# Fitting a nanobody around a glutamate on a PrpR N-terminal domain

One glutamate projects from a target helix, held by backbone hydrogen bonds and a salt bridge from a nanobody's CDR2 loop. It belongs to a PrpR N-terminal domain-containing protein from Xanthomonas oryzae. All structures and binding changes here are computed predictions, not laboratory measurements.

Target sequence: MKRGNSMRSPATPETAGAALPVIWTVSVSRLTGLLADVIPEFDQRARIEQINLGFAEAVEVIGLRLRRERCDALVAGGSNAAYLRSRLALPFAHIQATGFDLMEALARARRIAPRIGVVTHASDVPSFRAFQHSFDLDIEHRRFVTAEDARDCIADLRASGIQVIVGTGMAIDFAEQAGLPGVLLY

Starting nanobody: QVQLVESGGGLAQAGGSLRLSCAASGRTSNIILMAWFRQPPGKEREFVAAGTWRVGLSYYADSVKGRFTISRDNAKNTVYLQMNSLKPEDTAVYYCAAEERIYPYDWDDADYWGQGTQVTVSS

Predicted starting complex, target first:
């Protein structure tokens, strides 16, 4: 199918001389609070709006808003960022977890339960084998591509006796819905 | 891939109503938005309405707001356009569309389109 009603101009022309870039931050859980703390430092550089949703719901809300509103870039972290990037063709800043963040999350998870499920997006390549060995951790790792995969991963891990989930926002949301404690990885 | 099949078009009198249906089949799990567009005779295709698949939000062109309603039956993978208070200017070929990826700047076609259904409103 050829372009439909593509008579629309490129991004709406700015009002003379005053327009700042419009940035939407998309976050869930603790990342929402962290962003709220730093956003005021950028008031002179961008018009920043927080969208406190993730994954499929965030994509739907953002997709519909882009019919009427300008957004120059999105900011998100973790698996939420990967999910959004694959579905929204905007400039994107991805806040990524580091290996140190993973080791810290695993240490906290061990204090909750001895058997740990790590659920990460397929685009993430976490390295925890040396840490696992050094601390004698019982870890089961699952990777997901879609929200359905992540939900299935959580259900399977629970059924196998896993008692704590380490993961990014979407995995933690599903863990909490399934009655499992979660440790957020950013 | 997704296939879309519209139905429910036809002839109506001004002030009347029609209900269009769009049945989606195939891999529908990645759909973000379902939308209706129309192409009036001799004019370019224009946006009519869009609805989100999961969240249940909708958006309408100003020309149809208050008269048209988009709705979904997720069990049947079907989107509806209820068109009330029809006017002669609503005469057009109506197309159902599905978007799996949103392109806000370089406006491209939706990822999937139906064949279209004719709506004719006589005065």
């Amino acid at each position: 199918m050829k372009r439909g009603n593509s008579m629309r101009s490129p991004a709406t022309p700015e009002t003379a001389g005053a327009a700042l870039p419009v940035i939407w931050t998309v976050s869930v859980s603790r990342l929402t609070g962290l962003l709220a703390d730093v956003i005021p430092e950028f008031d002179q550089r961008a018009r920043i709006e927080q969208i406190n949703l993730g994954f499929a719901e965030a994509v739907e809300v953002i997709g519909l808003r882009l019919r009427r509103e300008r957004c120059d870039a999105l900011v998100a972290g973790g698996s939420n960022a990967a999910y959004l990037r694959s579905r929204l063709a905007l400039p994107f800043a991805h806040i990524q977890a580091t290996g140190f963040d993973l080791m810290e999350a695993l240490a906290r998870a061990r204090r909750i339960a001895p058997r740990i499920g790590v659920v990460t997006h397929a685009s993430d390549v976490p390295s925890f084998r040396a840490f696992q060995h050094s601390f004698d951790l019982d870890i089961e790792h699952r990777r997901f591509v879609t929200a359905e995969d992540a939900r299935d991963c959580i259900a399977d891990l629970r059924a196998s006796g896993i008692q704590v989930i380490v993961g990014t926002g979407m995995a933690i949301d599903f863990a909490e819905q399934a009655g499992l404690p979660g440790v957020l990885l950013y | 891939q997704v296939q879309l099949v519209e139905s429910g078009g036809g002839l109506a009198q001004a002030g009347g109503s029609l209900r269009l249906s769009c049945a989606a089949s195939g891999r529908t799990s990645n759909i973000i938005l379902m939308a209706w567009f129309r192409q009036p005779p001799g004019k370019e295709r224009e946006f009519v309405a869009a609805g989100t698949w999961r969240v249940g939000l909708s958006y309408y062109a100003d020309s149809v707001k208050g008269r048209f309603t988009i709705s979904r039956d997720n069990a049947k993978n079907t989107v509806y356009l209820q068109m009330n208070s029809l006017k002669p200017e609503d005469t057009a070929v109506y197309y159902c569309a599905a978007e799996e990826r949103i392109y806000p700047y370089d406006w491209d076609d939706a990822d999937y389109w139906g064949q279209g259904t004719q709506v004719t409103v006589s005065s």

Numbering runs sequentially along each chain, without an antibody scheme. The glutamate is target E60, and its helix also presents L64, R67 and R68. The binder's CDR3 pairs with the backbone of target R87 and A89 and reaches the target's N-terminus. Each variant is made from, and compared with, the reference: the best design so far, initially the starting nanobody.

## R101S

Binder R101, in CDR3, rests against target R87 and A89. Would ordering R101S give you a better binder?

Result: No, a far worse one is predicted. No reliable binding pose emerges. Serine may be too small to support the loop here.

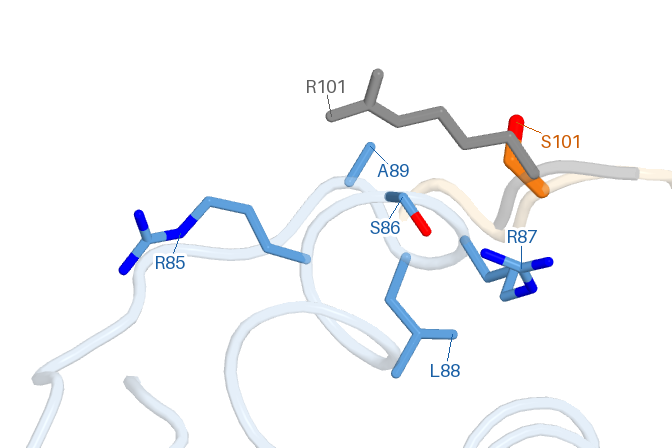
R101S beside target R87 and A89, with the old side chain gray, the new one orange and target residues blue. Dashes in these pictures mark polar contacts in a single prediction; the description keeps to bonds found in a majority of the models.

## P104L/Y105F/D108W

In CDR3, P104 lies against target A89, while Y105 and D108 graze target P10 and R3, respectively. Does P104L/Y105F/D108W reduce affinity?

Result: Yes, predicted affinity falls sharply. The binder cannot be placed with confidence. Losing proline's rigidity could matter, but no mutation can be singled out.

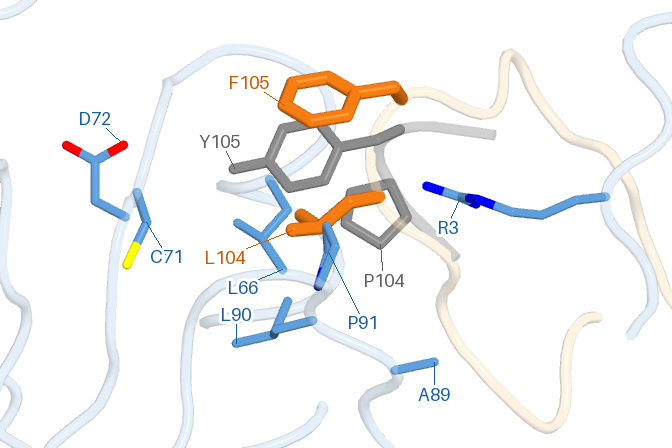
P104L and Y105F near target L66, A89 and L90.

## D108K

Binder D108 only brushes target R3. How would you characterise the impact of the charge reversal D108K on the bound state?

Result: Its predicted stability is about unaltered. The pose shifts, K108 finds no lasting partner, and binder Y103 gains a backbone hydrogen bond to target R67. The acid seems dispensable in this design.

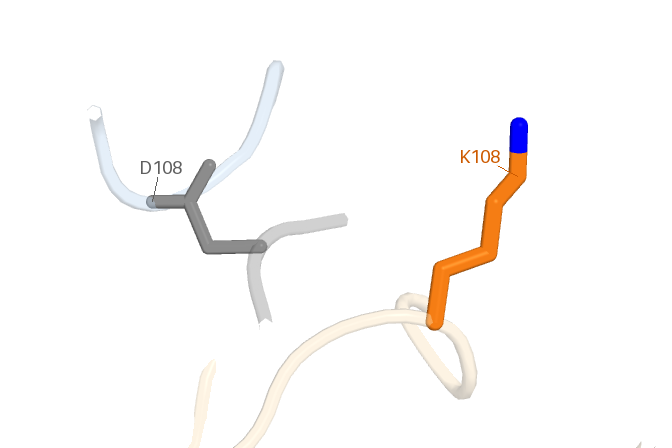
D108K, with the old binder laid onto the new pose.

## E99R

Binder E99, in CDR3, forms a salt bridge with target R67. How would you describe the impact of E99R on binding?

Result: Negative, according to the prediction. R99 holds no steady contact. Binder N30 gains a hydrogen bond to target R87, but binder K65 approaches the like-charged target R68. This basic patch probably prefers an acidic partner.

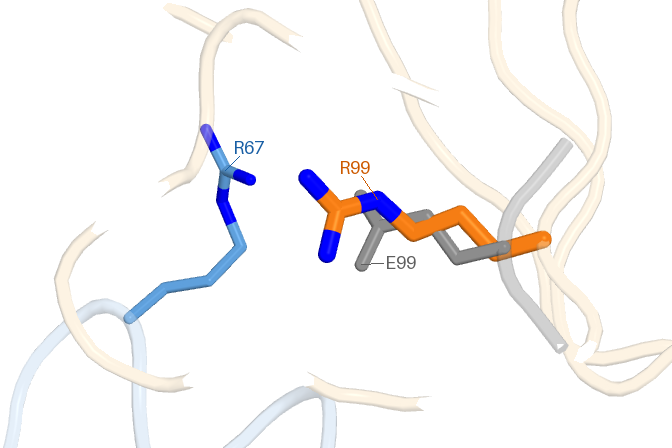
E99R beside target R67.

## T52H/R101Y/Y105K

Binder T52, in CDR2, sits against target E60 and L64; R101 meets target R87 and A89, and Y105 skims target P10. Does T52H/R101Y/Y105K represent an improvement?

Result: No, a large predicted regression. No dependable pose forms. Either new ring might crowd the interface, though the mutations' effects cannot be separated.

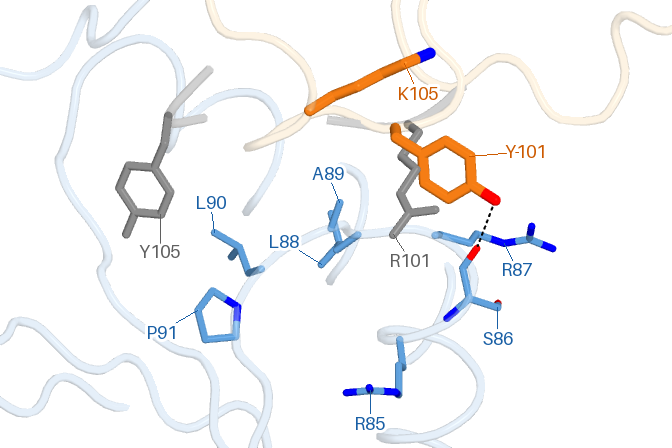
R101Y and Y105K along target R85 through P91.

## R54F

Binder R54, in CDR2, leans on target A56 and E60, engaging E60 through both a salt bridge and a backbone hydrogen bond. Were the binder to carry R54F, how would it fare?

Result: Likely worse than the reference, as modelled. Phenylalanine keeps the packing and backbone bond but cannot pair charges, which probably explains the decline. Binder T52 gains a hydrogen bond to E60, while binder L33 leaves target L64.

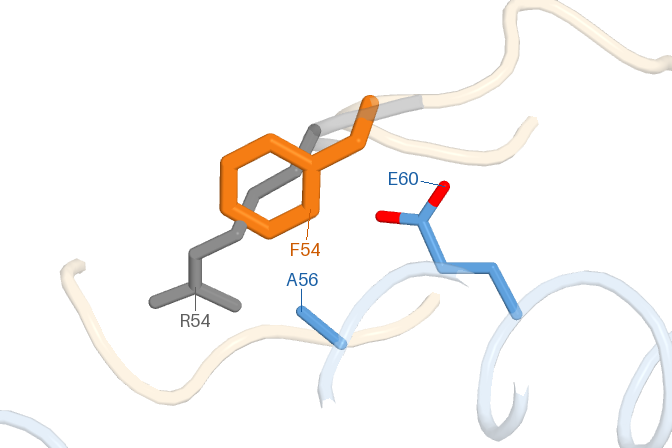
R54F beside target A56 and E60.

## I31R

Binder I31, in CDR1, makes only glancing contact with target E60. Would ordering I31R give you a better binder?

Result: No, an equivalent one is predicted. R31 finds no stable partner, and binder V55 trades packing against target E60 for V61. A nearby opposite charge does not guarantee a salt bridge.

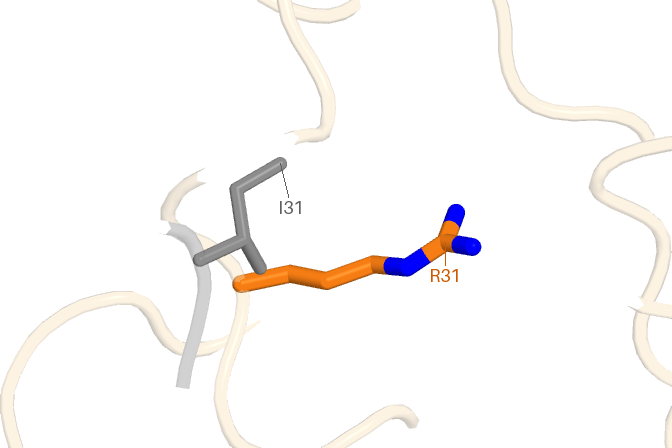
The binder's I31R mutation in close-up.

## W107F

Binder W107, in CDR3, hydrogen-bonds through its backbone to target R3. Does W107F reduce affinity?

Result: No, predicted affinity seems steady. F107 settles against target L66 and R67, and its backbone bonds to R67 instead. The new contacts may simply offset the old.

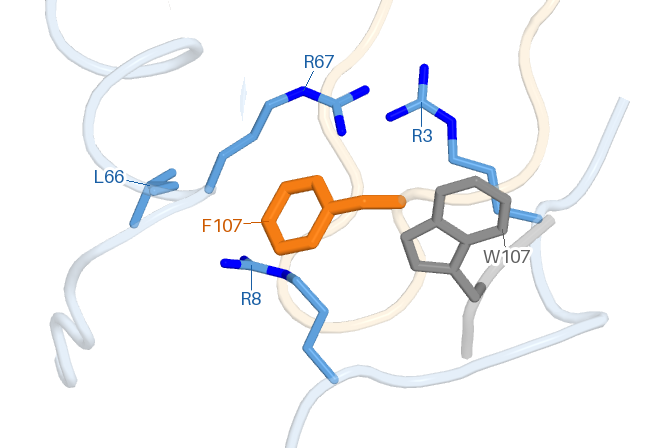
W107F near target R3, L66 and R67, with the old binder laid onto the new pose.

## T52V/W53F/V55G

In CDR2, T52 touches target E60 and L64, and V55 touches target E57 and E60. The backbones of W53 and V55 both hydrogen-bond to E60. What does T52V/W53F/V55G do to the bound state?

Result: The modelled bound state is destabilised. V52 keeps its packing, but F53 and G55 disengage, and even unchanged binder R54 releases E60. Binder R101 gains a hydrogen bond to target R85's backbone. Together, the mutations appear to loosen the loop around the glutamate.

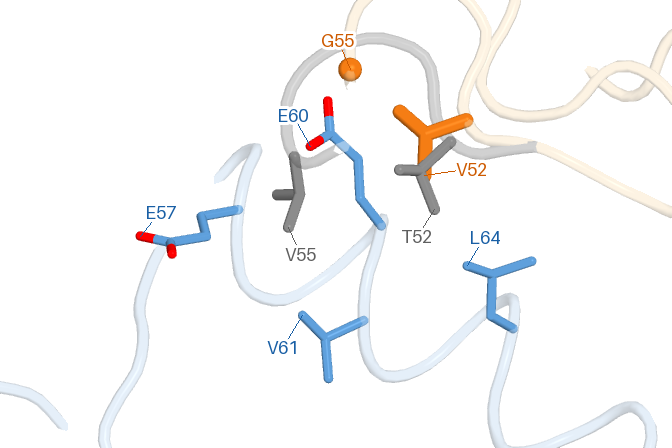
T52V and V55G near target E57, E60, V61 and L64.

## L33P

Binder L33, in CDR1, makes a hydrophobic contact with target L64. How would you describe the impact of L33P on binding?

Result: Most likely negative, by the prediction. P33 meets target E60 instead. Neighbouring contacts rearrange: among other changes, binder I32 leaves target R87 and binder V55 moves from target E60 to V61. Proline may lack the reach to cover L64, or may distort the backbone.

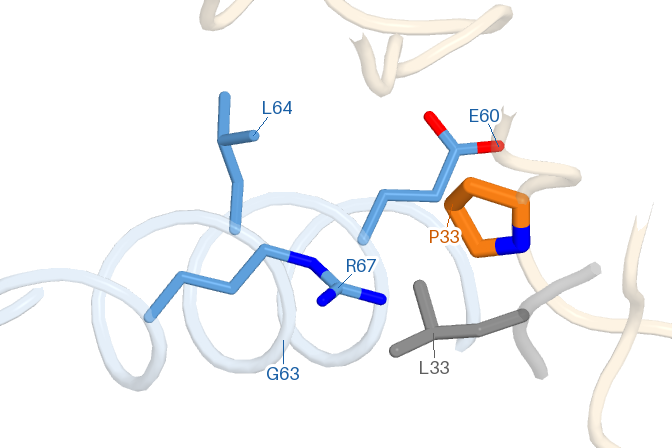
L33P near target E60, G63, L64 and R67.

## Y59M/R101Q/W107Y

Binder Y59, in CDR2, spans target L64, R67 and R68. R101 lies against target R87 and A89, and W107's backbone bonds to target R3. Does Y59M/R101Q/W107Y represent an improvement?

Result: No; predicted binding is neither better nor worse. M59 preserves the packing. Q101 stays against R87 and hydrogen-bonds to target R3 and the S86 backbone, while Y107 packs and hydrogen-bonds with target L66 and R67. Extra hydrogen bonds need not help, perhaps because they replace bonds to water.

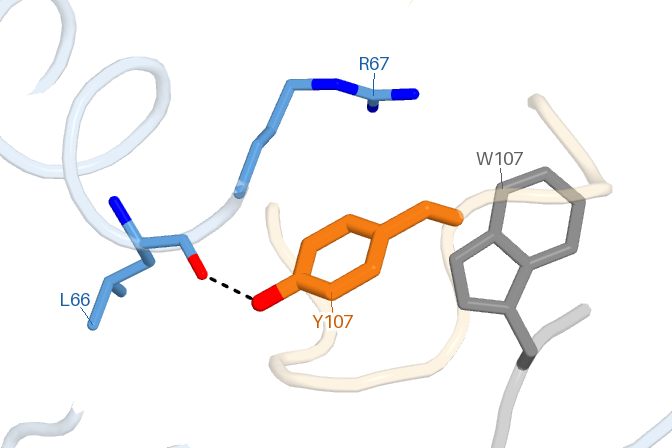
W107Y beside target L66 and R67, with the old binder laid onto the new pose.

## S29N/Y59L/I102R

Binder S29, in CDR1, has no lasting contact, and Y59 covers target L64, R67 and R68. In CDR3, I102 nestles against target G63 and L88, pairing backbones with target R87 and A89. Were the binder to carry S29N/Y59L/I102R, how would it fare?

Result: It is expected to fare far worse than the reference. No convincing pose appears. Burying a long, charged side chain at 102 is a plausible cause, though not isolated here.

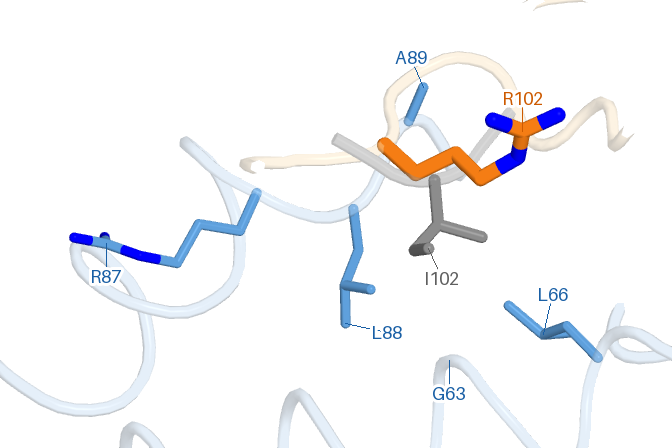
I102R near target G63 and L88, with the variant laid onto the earlier design's pose.

## I102L

Binder I102 fills the space by target G63 and L88, and leucine is its isomer. Would ordering I102L give you a better binder?

Result: No, a much worse one is predicted. The binder's placement becomes uncertain. Since size and hydrophobicity hardly change, the site probably depends on isoleucine's shape, with its branch next to the backbone.

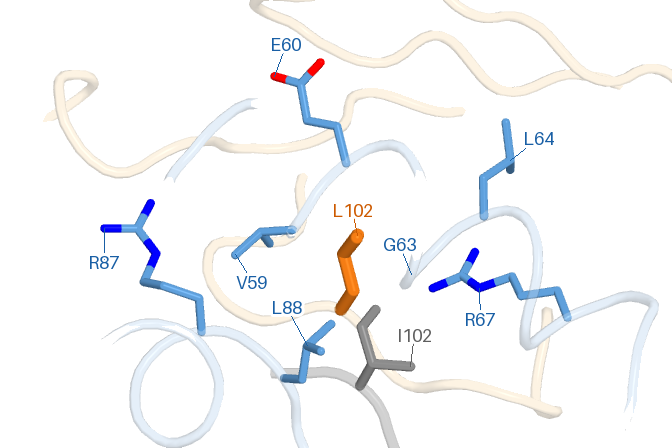
I102L among target G63, L64, R87 and L88.

## T52D

Binder T52 is tucked against target E60 and L64. Does T52D reduce affinity?

Result: Yes, computed affinity seems to drop steeply. No trustworthy pose remains. Aspartate would probably repel E60 and sit poorly against the nonpolar L64.

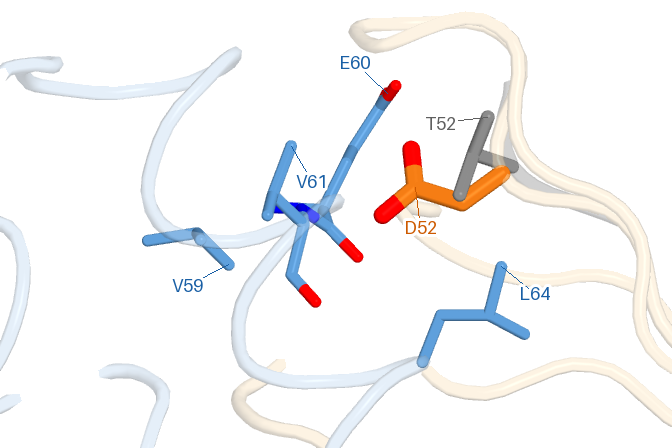
T52D near target E60 and L64, with the variant laid onto the earlier design's pose.

## Y105G

Binder Y105, in CDR3, scarcely reaches target P10. How would you characterise the impact of Y105G on the bound state?

Result: The predicted bound state is stabilised, and this variant becomes the reference. The pose shifts, and G105 pairs its backbone with that of target L66. Binder Y103 gains a backbone hydrogen bond to target R67, while binder Y59 loses contact with R67. Removing the ring plausibly lets the main chain move closer.

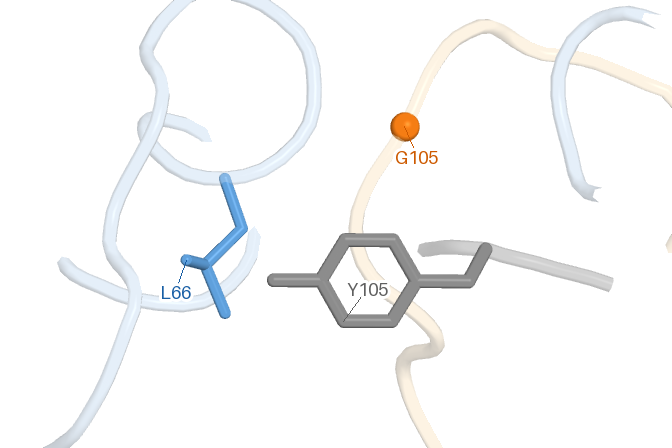
Y105G beside target L66, with the old binder laid onto the new pose.

## Y59Q/E100V/R101I

With Y105G in place, binder Y59 rests on target L64 and R68. In CDR3, E100 grazes target R87, while R101 touches target R87 and A89 and hydrogen-bonds to the S86 backbone. How would you describe the impact of Y59Q/E100V/R101I on binding?

Result: Positive, according to the prediction, so all three mutations are kept. Q59 retains the packing and adds a hydrogen bond to L64's backbone; V100 and I101 only brush the target. Binder E99 and D108 gain salt bridges with target R3, and binder D109 a backbone hydrogen bond to it. The benefit may be partly indirect, and no single mutation can take the credit.

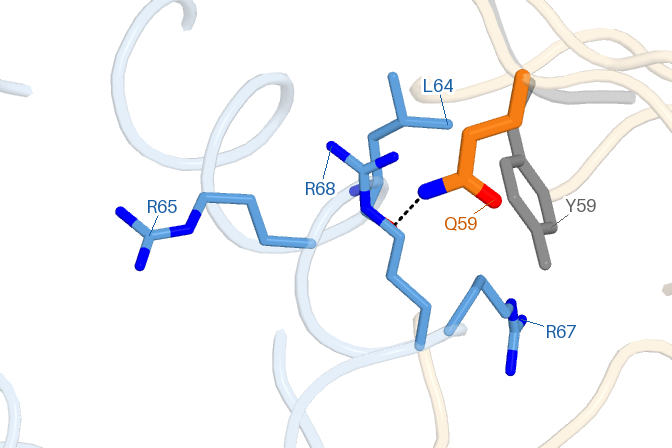
Y59Q near target L64, R65, R67 and R68.

## What this target wants

The best design carries Y59Q/E100V/R101I/Y105G. It is predicted to bind far better than the start, with moderate confidence in the modelled interface.

Final sequence: QVQLVESGGGLAQAGGSLRLSCAASGRTSNIILMAWFRQPPGKEREFVAAGTWRVGLSQYADSVKGRFTISRDNAKNTVYLQMNSLKPEDTAVYYCAAEVIIYPGDWDDADYWGQGTQVTVSS

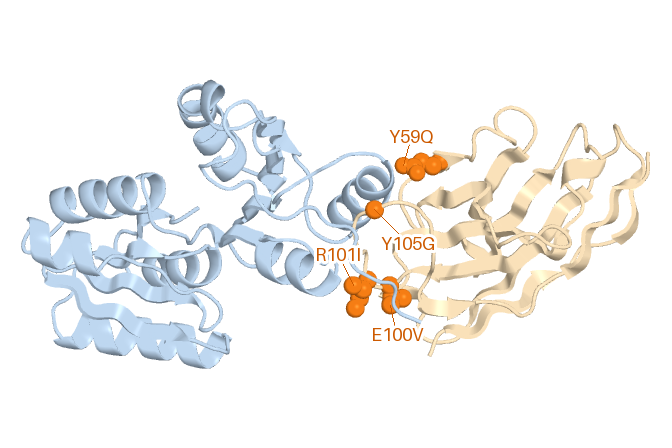
The whole final complex, with the target pale blue, the binder pale orange and the mutated side chains as orange spheres.

The predictions favour a CDR2 that cradles target E60, with a small, uncharged T52, a positive R54 and backbone hydrogen bonds from positions 53 to 55. Along the helix, they favour hydrophobic L33 against target L64 and acidic E99 opposite target R67 and R3. Glutamine at binder position 59 appears to suit L64, offering both packing and a hydrogen bond.

In CDR3, they favour isoleucine specifically at 102, against target G63 and L88, and glycine at 105, against the L66 backbone. Binder positions 31, 107 and 108 tolerate the single mutations tried in the starting design, although D108 later pairs with target R3.

The predictions argue against placing like charges opposite target E60 or R67, putting proline at binder position 33, or shrinking 101 to serine, even though glutamine and isoleucine are accommodated there alongside other mutations. At 102, even leucine is best avoided.